A tyrosine in one of the target's loops, met by three binder side chains at once, was the most distinctive residue of this site. The target was a carboxypeptidase regulatory-like domain-containing protein from Terriglobia, and the starting design was an 81-residue minibinder.

Target sequence: MKTKRAFFAATVAGLFLLPVGTSTAEVICGKSRPIKPVHSVCGKLIDPAGGPLAGTRVKVSKDGTDLATIQTGSDGVFIFGELKPGSYELTASFDGLKPFRSSIVVTNPAKKCKRGLTIVLALTYPDNCGSYVMKQ

Starting design: VRFFDPESVFPLVLVQPDGSRRYFVLSRRSERLYELDIPESVARRLAKEFDAVPITAAEVAAAEASGGRASAATFEARRAA

That tyrosine, Tyr125, lay against the binder's strands, while the binder's first helix covered target Asp47, Pro48 and Ala49. All structures and binding effects here came from computer models, with nothing measured. Each trial altered the best design so far, called the incumbent.

## Trial 1

Two changes came in the binder's first helix: Val42 to Ser and Leu46 to Tyr. The valine had touched target Asp47, and the leucine Pro48 and Ala49. With both applied, contact was predicted to weaken sharply. No reliable pose emerged. Hydroxyl groups may have suited this nonpolar helix face poorly, though neither change was tested alone.

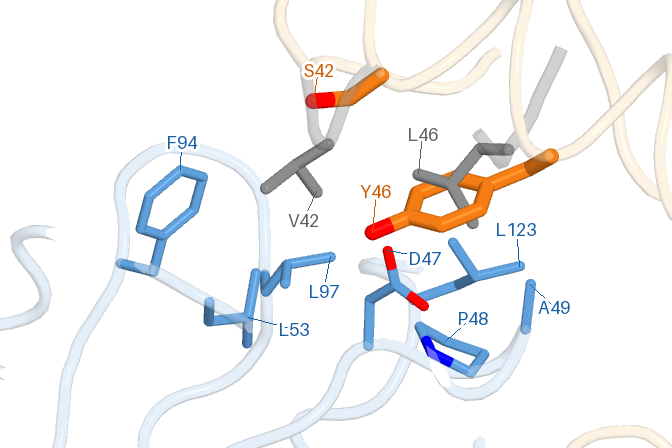
Val42 to Ser and Leu46 to Tyr near target Asp47, Pro48 and Ala49, with old side chains gray, new ones orange and target residues blue. These views use one predicted model apiece and draw its polar contacts as dashes; the discussion ignores those that don't recur across predictions.

## Trial 2

The changes were Phe4 to Lys, in the binder's opening loop, and Tyr34 to Leu, in its third strand. Phe4 had rested on target Leu123, and Tyr34 on Tyr125 and Pro126. Predicted binding was worse than the incumbent's. The binder could not be placed confidently, perhaps because two aromatic packing surfaces had gone.

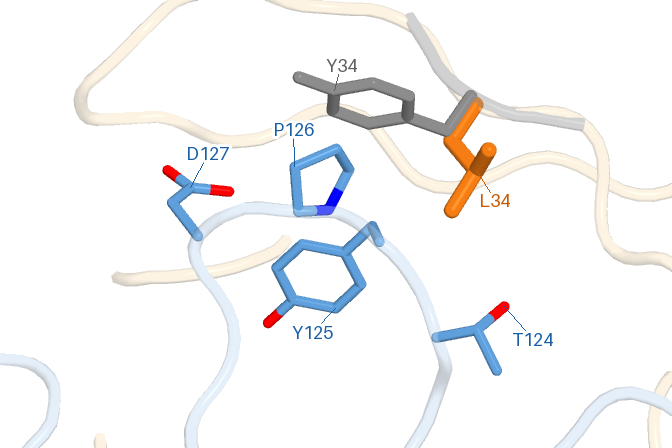
Tyr34 to Leu, laid onto the earlier pose, near target Tyr125 and Pro126.

## Trial 3

Binder Arg29 to Lys altered a loop residue that grazed target Asp127, while Val42 to Lys replaced the contact with Asp47. Modelled binding worsened greatly, leaving no trustworthy pose. Lysine might have paired with the aspartate, but together with trial 1, this hinted that position 42 preferred a compact nonpolar group.

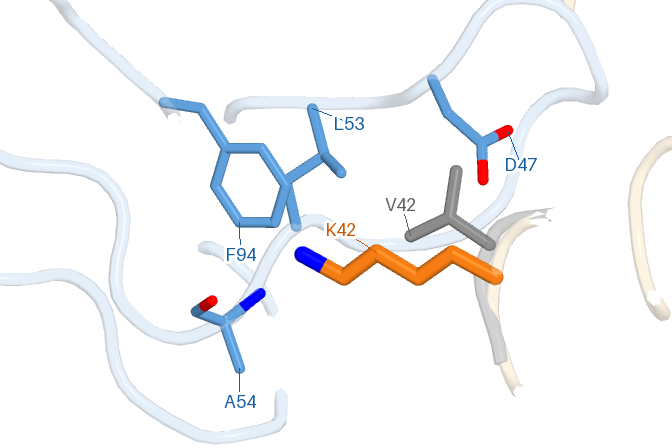
Val42 to Lys, laid onto the earlier pose, near target Asp47 and Phe94.

## Trial 4

Binder Val25 to His changed a second-strand contact with target Tyr125, and Glu49 to Ala a helix contact with target Ala49. The modelled complex was about as tight as the incumbent's, which stayed. His25 reached both Tyr125 and Leu123, but in a shifted pose the new alanine only brushed its partner and binder Phe4 left Leu123. Gains and losses may have cancelled.

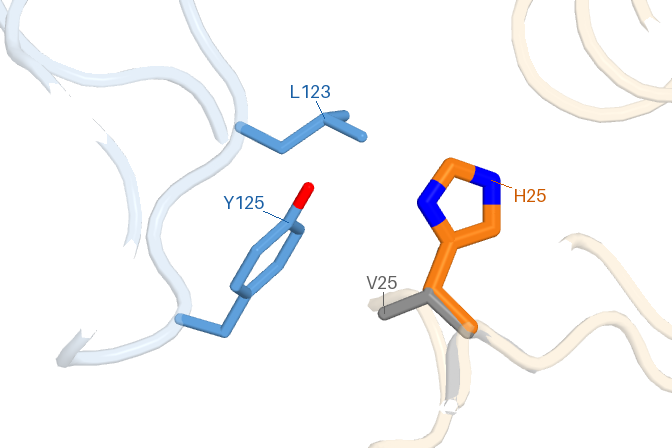
Val25 to His near target Leu123 and Tyr125, with the old binder laid onto the new pose.

## Trial 5

Binder Ser8 to Ala, at a loop position without steady contact, accompanied Tyr34 to Glu, which removed the ring lying on target Tyr125 and Pro126. Contact was expected to weaken, and no dependable pose was found. A carboxylate was probably a poor cover for two rings, especially near acidic Asp127.

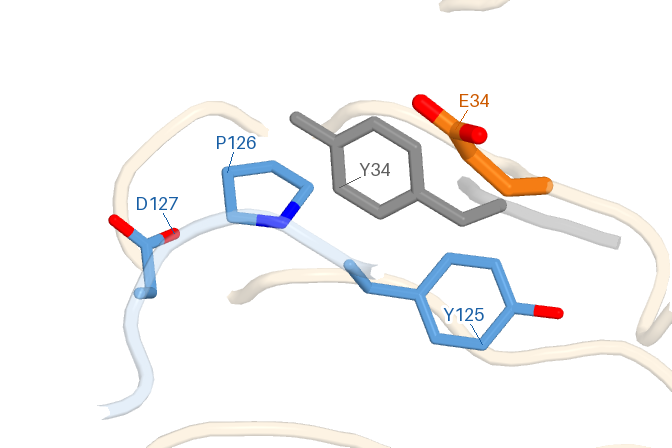
Tyr34 to Glu near target Tyr125, Pro126 and Asp127.

## Trial 6

The single change was Phe3 to Pro, in the binder's opening loop, where the ring had touched target Pro48, Val120 and Tyr132. Predicted binding was better than the incumbent's, and Pro3 was carried forward. It kept Pro48 and Val120 but lost Tyr132. Since it touched less, the benefit may have come from proline stiffening the loop.

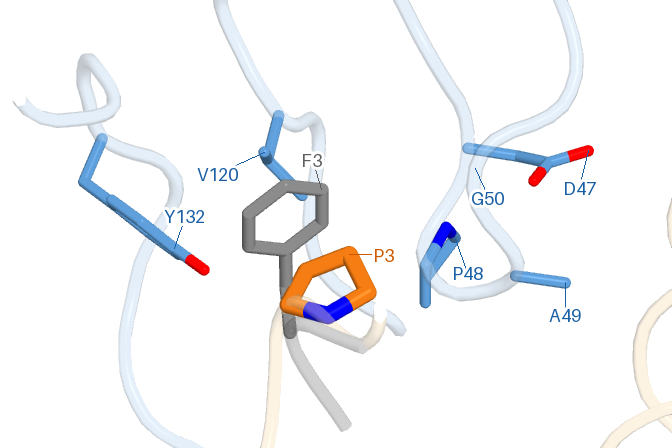
Phe3 to Pro near target Pro48, Val120 and Tyr132, with the old binder laid onto the new pose.

## Trial 7

Binder Arg29 to Met and Ser30 to Asn changed loop neighbors that both skimmed target Asp127, with the arginine also brushing Ile28. Computed binding worsened. Asn30 hydrogen-bonded to Asp127 and Met29 still grazed it, but the pose moved and binder Pro3 lost Pro48. The new bond apparently did not repay that loss or the removal of a positive charge near the aspartate.

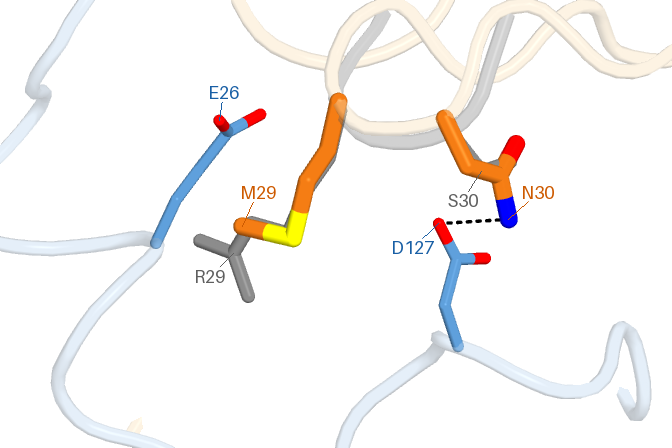
Arg29 to Met and Ser30 to Asn near target Asp127, with the old binder laid onto the new pose.

## Trial 8

Arg45 to Leu was made alone in the binder's first helix. The arginine had formed a salt bridge with target Asp47, packed against Ala49 and Gly51, and hydrogen-bonded to the Pro52 backbone. The predicted complex was far looser, with no credible pose. Leucine could supply neither polar interaction, which suggested that the arginine anchored this helix.

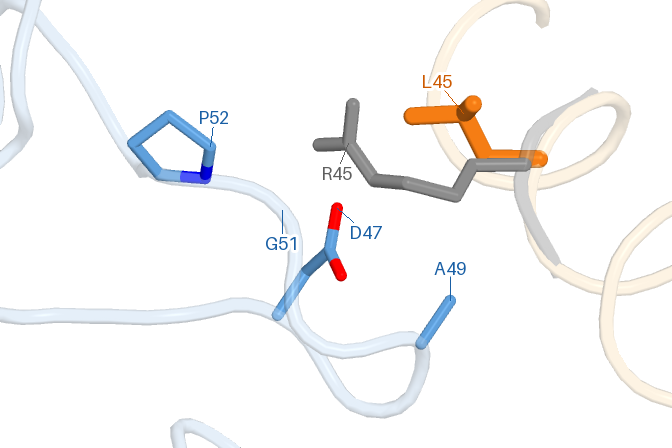
Arg45 to Leu near target Asp47, Ala49, Gly51 and Pro52.

## Trial 9

At the binder's N-terminus, Val1 to Trp replaced a contact with target Met134, and Pro3 to Val replaced contacts with Pro48 and Val120. With these applied, contact was predicted to weaken. The binder shifted and its Phe50 gained Pro48, but Trp1 merely grazed Lys31 and Val3 grazed Tyr132. Extra bulk or lost rigidity may have unseated the loop.

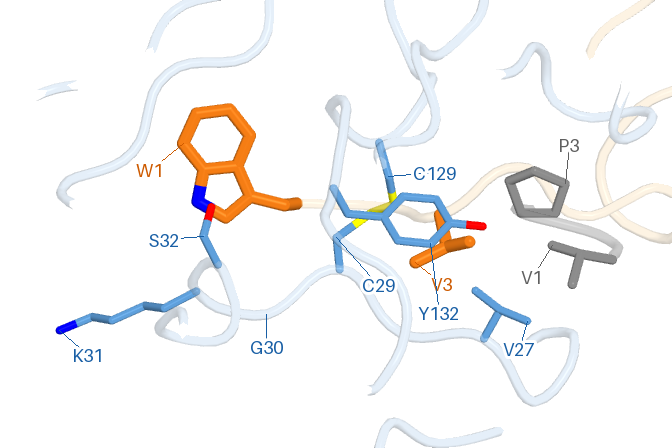
Val1 to Trp and Pro3 to Val near target Lys31 and Tyr132, with the old binder laid onto the new pose.

## Trial 10

Binder Asp37 to Phe changed a loop residue lightly touching target Asp95 and Gly96, and Glu49 to Val changed the helix contact with target Ala49. Predicted binding was better than the incumbent's, so both were kept. Phe37 only brushed Gly96, while Val49 held target Ala49, now also reached by binder Pro3. Removing a charge near Asp95 could have helped, as could matching valine to alanine, but the effects were not separated.

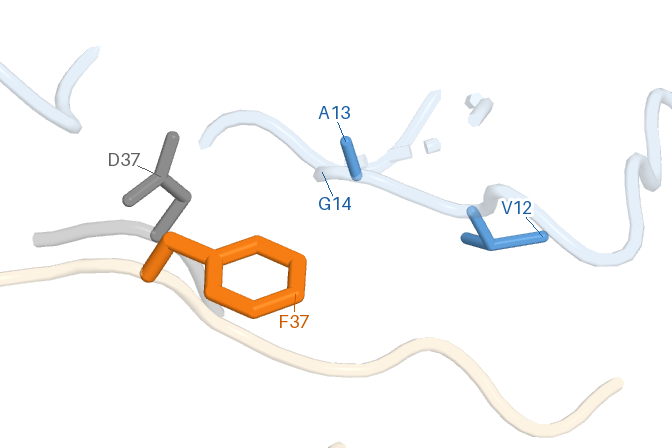
Asp37 to Phe, with target Val12, Ala13 and Gly14 drawn.

## Trial 11

Binder Tyr34 to Met altered the contact with target Tyr125 and Pro126. Arg45 to Asn removed the residue that bridged to Asp47 and lay on Ala49 and Gly51. Modelled binding worsened greatly. In a shifted pose, Met34 retained both partners, but Asn45 made only a hydrogen bond to Asp47. As in trial 8, a shorter, neutral side chain seemed unable to replace arginine, although the methionine may also have cost something.

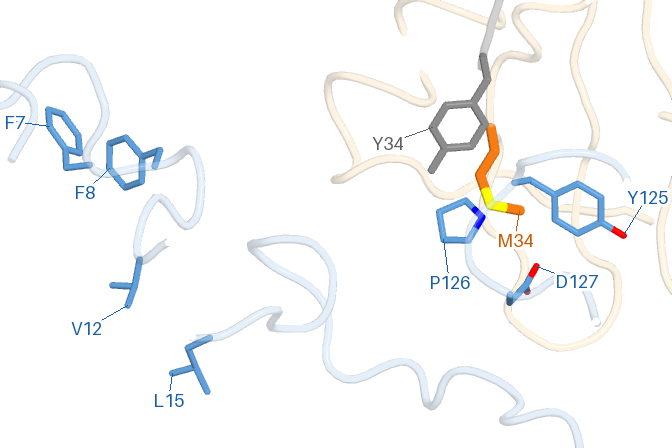
Tyr34 to Met near target Tyr125, Pro126 and Asp127.

## Trial 12

Binder Phe10 to Leu, at a first-strand position with no steady contact, came with Leu46 to Phe, where the helix touched target Pro48. The modelled complex was tighter than the incumbent's, and both changes were carried forward.

Leu10 stayed out of the interface, while Phe46 spanned Pro48 and Leu123. As the pose shifted, binder Pro3 left Pro48 and Ala49, but Val1 gained a backbone hydrogen bond with Lys31 and packing on Ser32 and Tyr132. The larger ring plausibly filled a nonpolar gap, though Leu10 may have contributed indirectly.

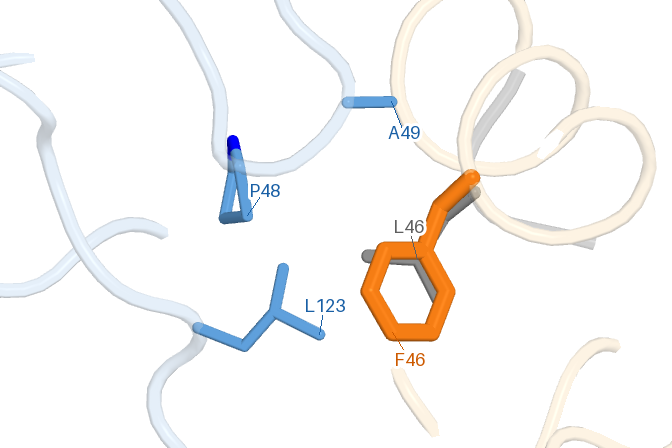
Leu46 to Phe near target Pro48, Ala49 and Leu123.

## Trial 13

Binder Phe4 to Tyr altered a residue that packed against target Pro48 and hydrogen-bonded through its backbone to Tyr132. Arg79 to Leu lay in the third helix, without steady contact. Contact with the target was expected to weaken. Tyr4 touched Pro48, Asn128 and Tyr132, and Leu79 made no lasting contact. Binder Val1 lost Lys31, Ser32 and Tyr132, so a loosened N-terminus may have been the cost.

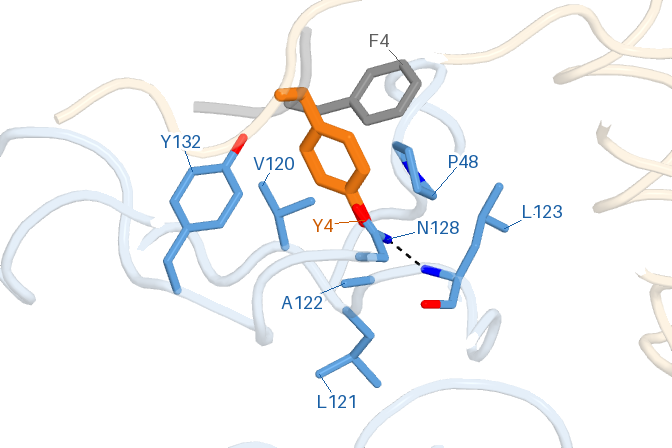
Phe4 to Tyr near target Pro48, Asn128 and Tyr132, with the old binder laid onto the new pose.

## Trial 14

Val9 to Asn changed a residue in the binder's first strand that rested on target Tyr125. Predicted binding was worse than the incumbent's. Asn9 kept that packing and added a hydrogen bond, and binder Phe4 gained Leu123. However, Val1 lost Lys31 and Ser32, and Arg2 lost its backbone bond to target Cys29. Asparagine favors strands less than valine does, and may have disturbed the segment leading to the terminus.

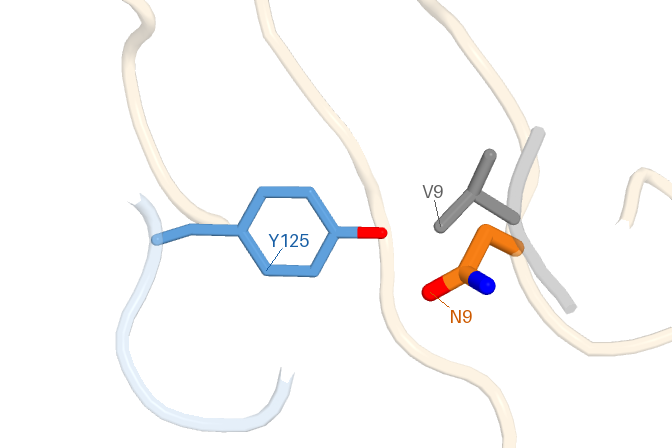
Val9 to Asn beside target Tyr125.

## Trial 15

Binder Phe4 to Tyr was now made alone, at the contact with target Pro48 and Tyr132. Computed binding worsened. Tyr4 packed against both, but the backbone bond to Tyr132 disappeared and the pose moved. Binder Val1 lost Ser32 and Tyr132, and Arg2 lost Cys29. One added hydroxyl was apparently enough to unsettle the loop.

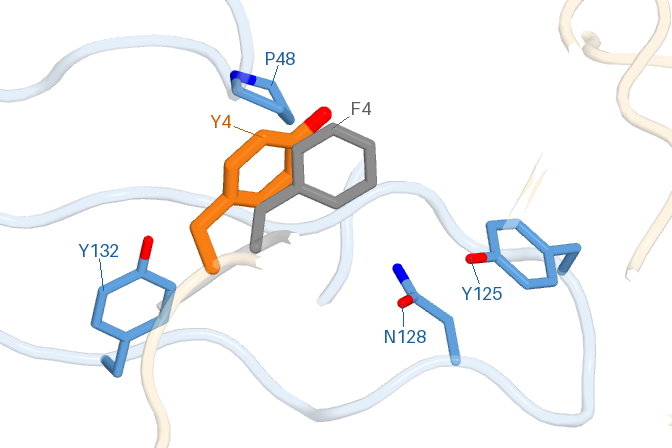
Phe4 to Tyr near target Pro48 and Tyr132.

## Trial 16

Binder Tyr34 to Arg replaced the ring on target Tyr125 and Pro126, while Phe46 to Leu reverted the residue spanning Pro48 and Leu123. The predicted complex was far looser than the incumbent's. Arg34 kept only Pro126, whereas Leu46 held both partners and added Ala49. The pose shifted, and binder Val1 and Arg2 lost contacts. Uncovering Tyr125 probably hurt, though the reversion could have shared the blame.

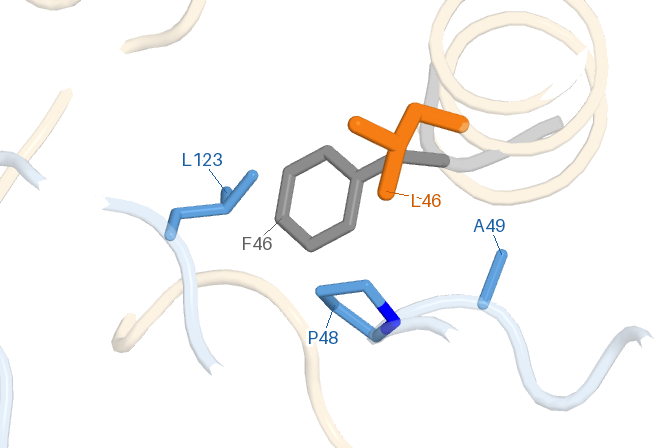
Phe46 to Leu near target Pro48, Ala49 and Leu123.

## Trial 17

Binder Phe4 to Tyr and Val9 to Asn were combined, altering contacts with target Pro48 and Tyr132, and with Tyr125, respectively. Contact was predicted to weaken. Tyr4 moved to Leu123, Asn9 hydrogen-bonded to Tyr125, and binder Ile38 gained Leu97. However, Arg2 lost Cys29 and Phe46 lost Pro48. Neither change rescued the other, perhaps because both disturbed the same end of the chain.

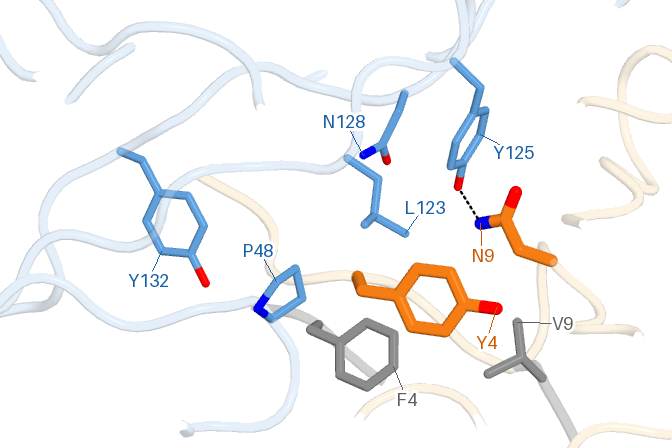
Phe4 to Tyr and Val9 to Asn near target Leu123 and Tyr125.

## Trial 18

Binder Val9 to Asn, at the contact with target Tyr125, was paired with Arg79 to Leu, outside the interface. Modelled binding was worse than the incumbent's. Asn9 again bonded to Tyr125, and Leu79 stayed clear. The shifted binder gained packing on Pro48, Leu123 and Leu97, but lost Ser32 and its backbone bonds to Cys29 and Lys31. Those terminal contacts seemed to matter more than the added packing.

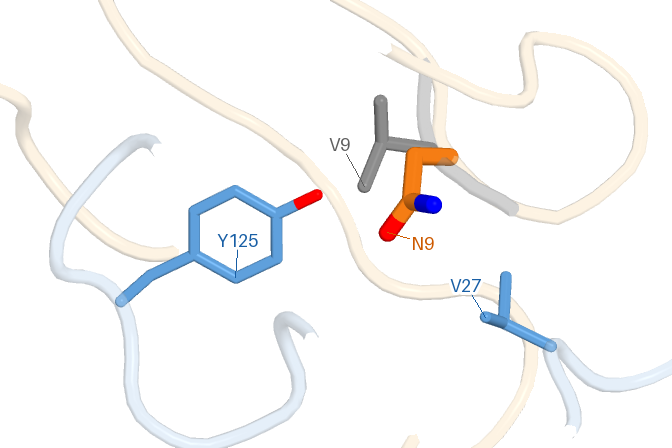
Val9 to Asn near target Tyr125, with the old binder laid onto the new pose.

## What the predictions favored

The best design came from trial 12 and carried Phe3 to Pro, Phe10 to Leu, Asp37 to Phe, Leu46 to Phe and Glu49 to Val. Its interface was modelled confidently, and its predicted binding was far better than the starting design's.

Final design: VRPFDPESVLPLVLVQPDGSRRYFVLSRRSERLYELFIPESVARRFAKVFDAVPITAAEVAAAEASGGRASAATFEARRAA

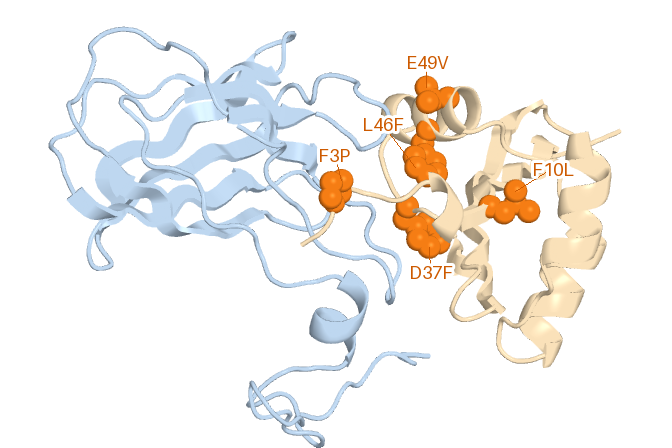
The final complex, with the target pale blue, the binder pale orange and side chains that differ from the start as orange spheres.

The predictions favored a long, positive side chain at binder position 45, where arginine paired with target Asp47. Around it they favored nonpolar residues: compact Val42 against target Asp47 and Phe94, Phe46 across Pro48 and Leu123, and Val49 and Phe50 over target Ala49. Target Tyr125 was best covered by binder Val9, Val25 and aromatic Tyr34, with Ser27 and Ser30 hydrogen-bonding to nearby Asp127. At the N-terminus, binder Pro3 and Phe4 suited a loop whose backbone bonded to target Cys29, Lys31 and Tyr132.

The clearest changes to avoid, each predicted to hurt on its own, were leucine at binder position 45, tyrosine at 4 and asparagine at 9. Every replacement of binder Tyr34 or Val42 also fared worse, though always alongside another change. A new hydrogen bond brought no predicted gain when it came at the expense of contacts elsewhere.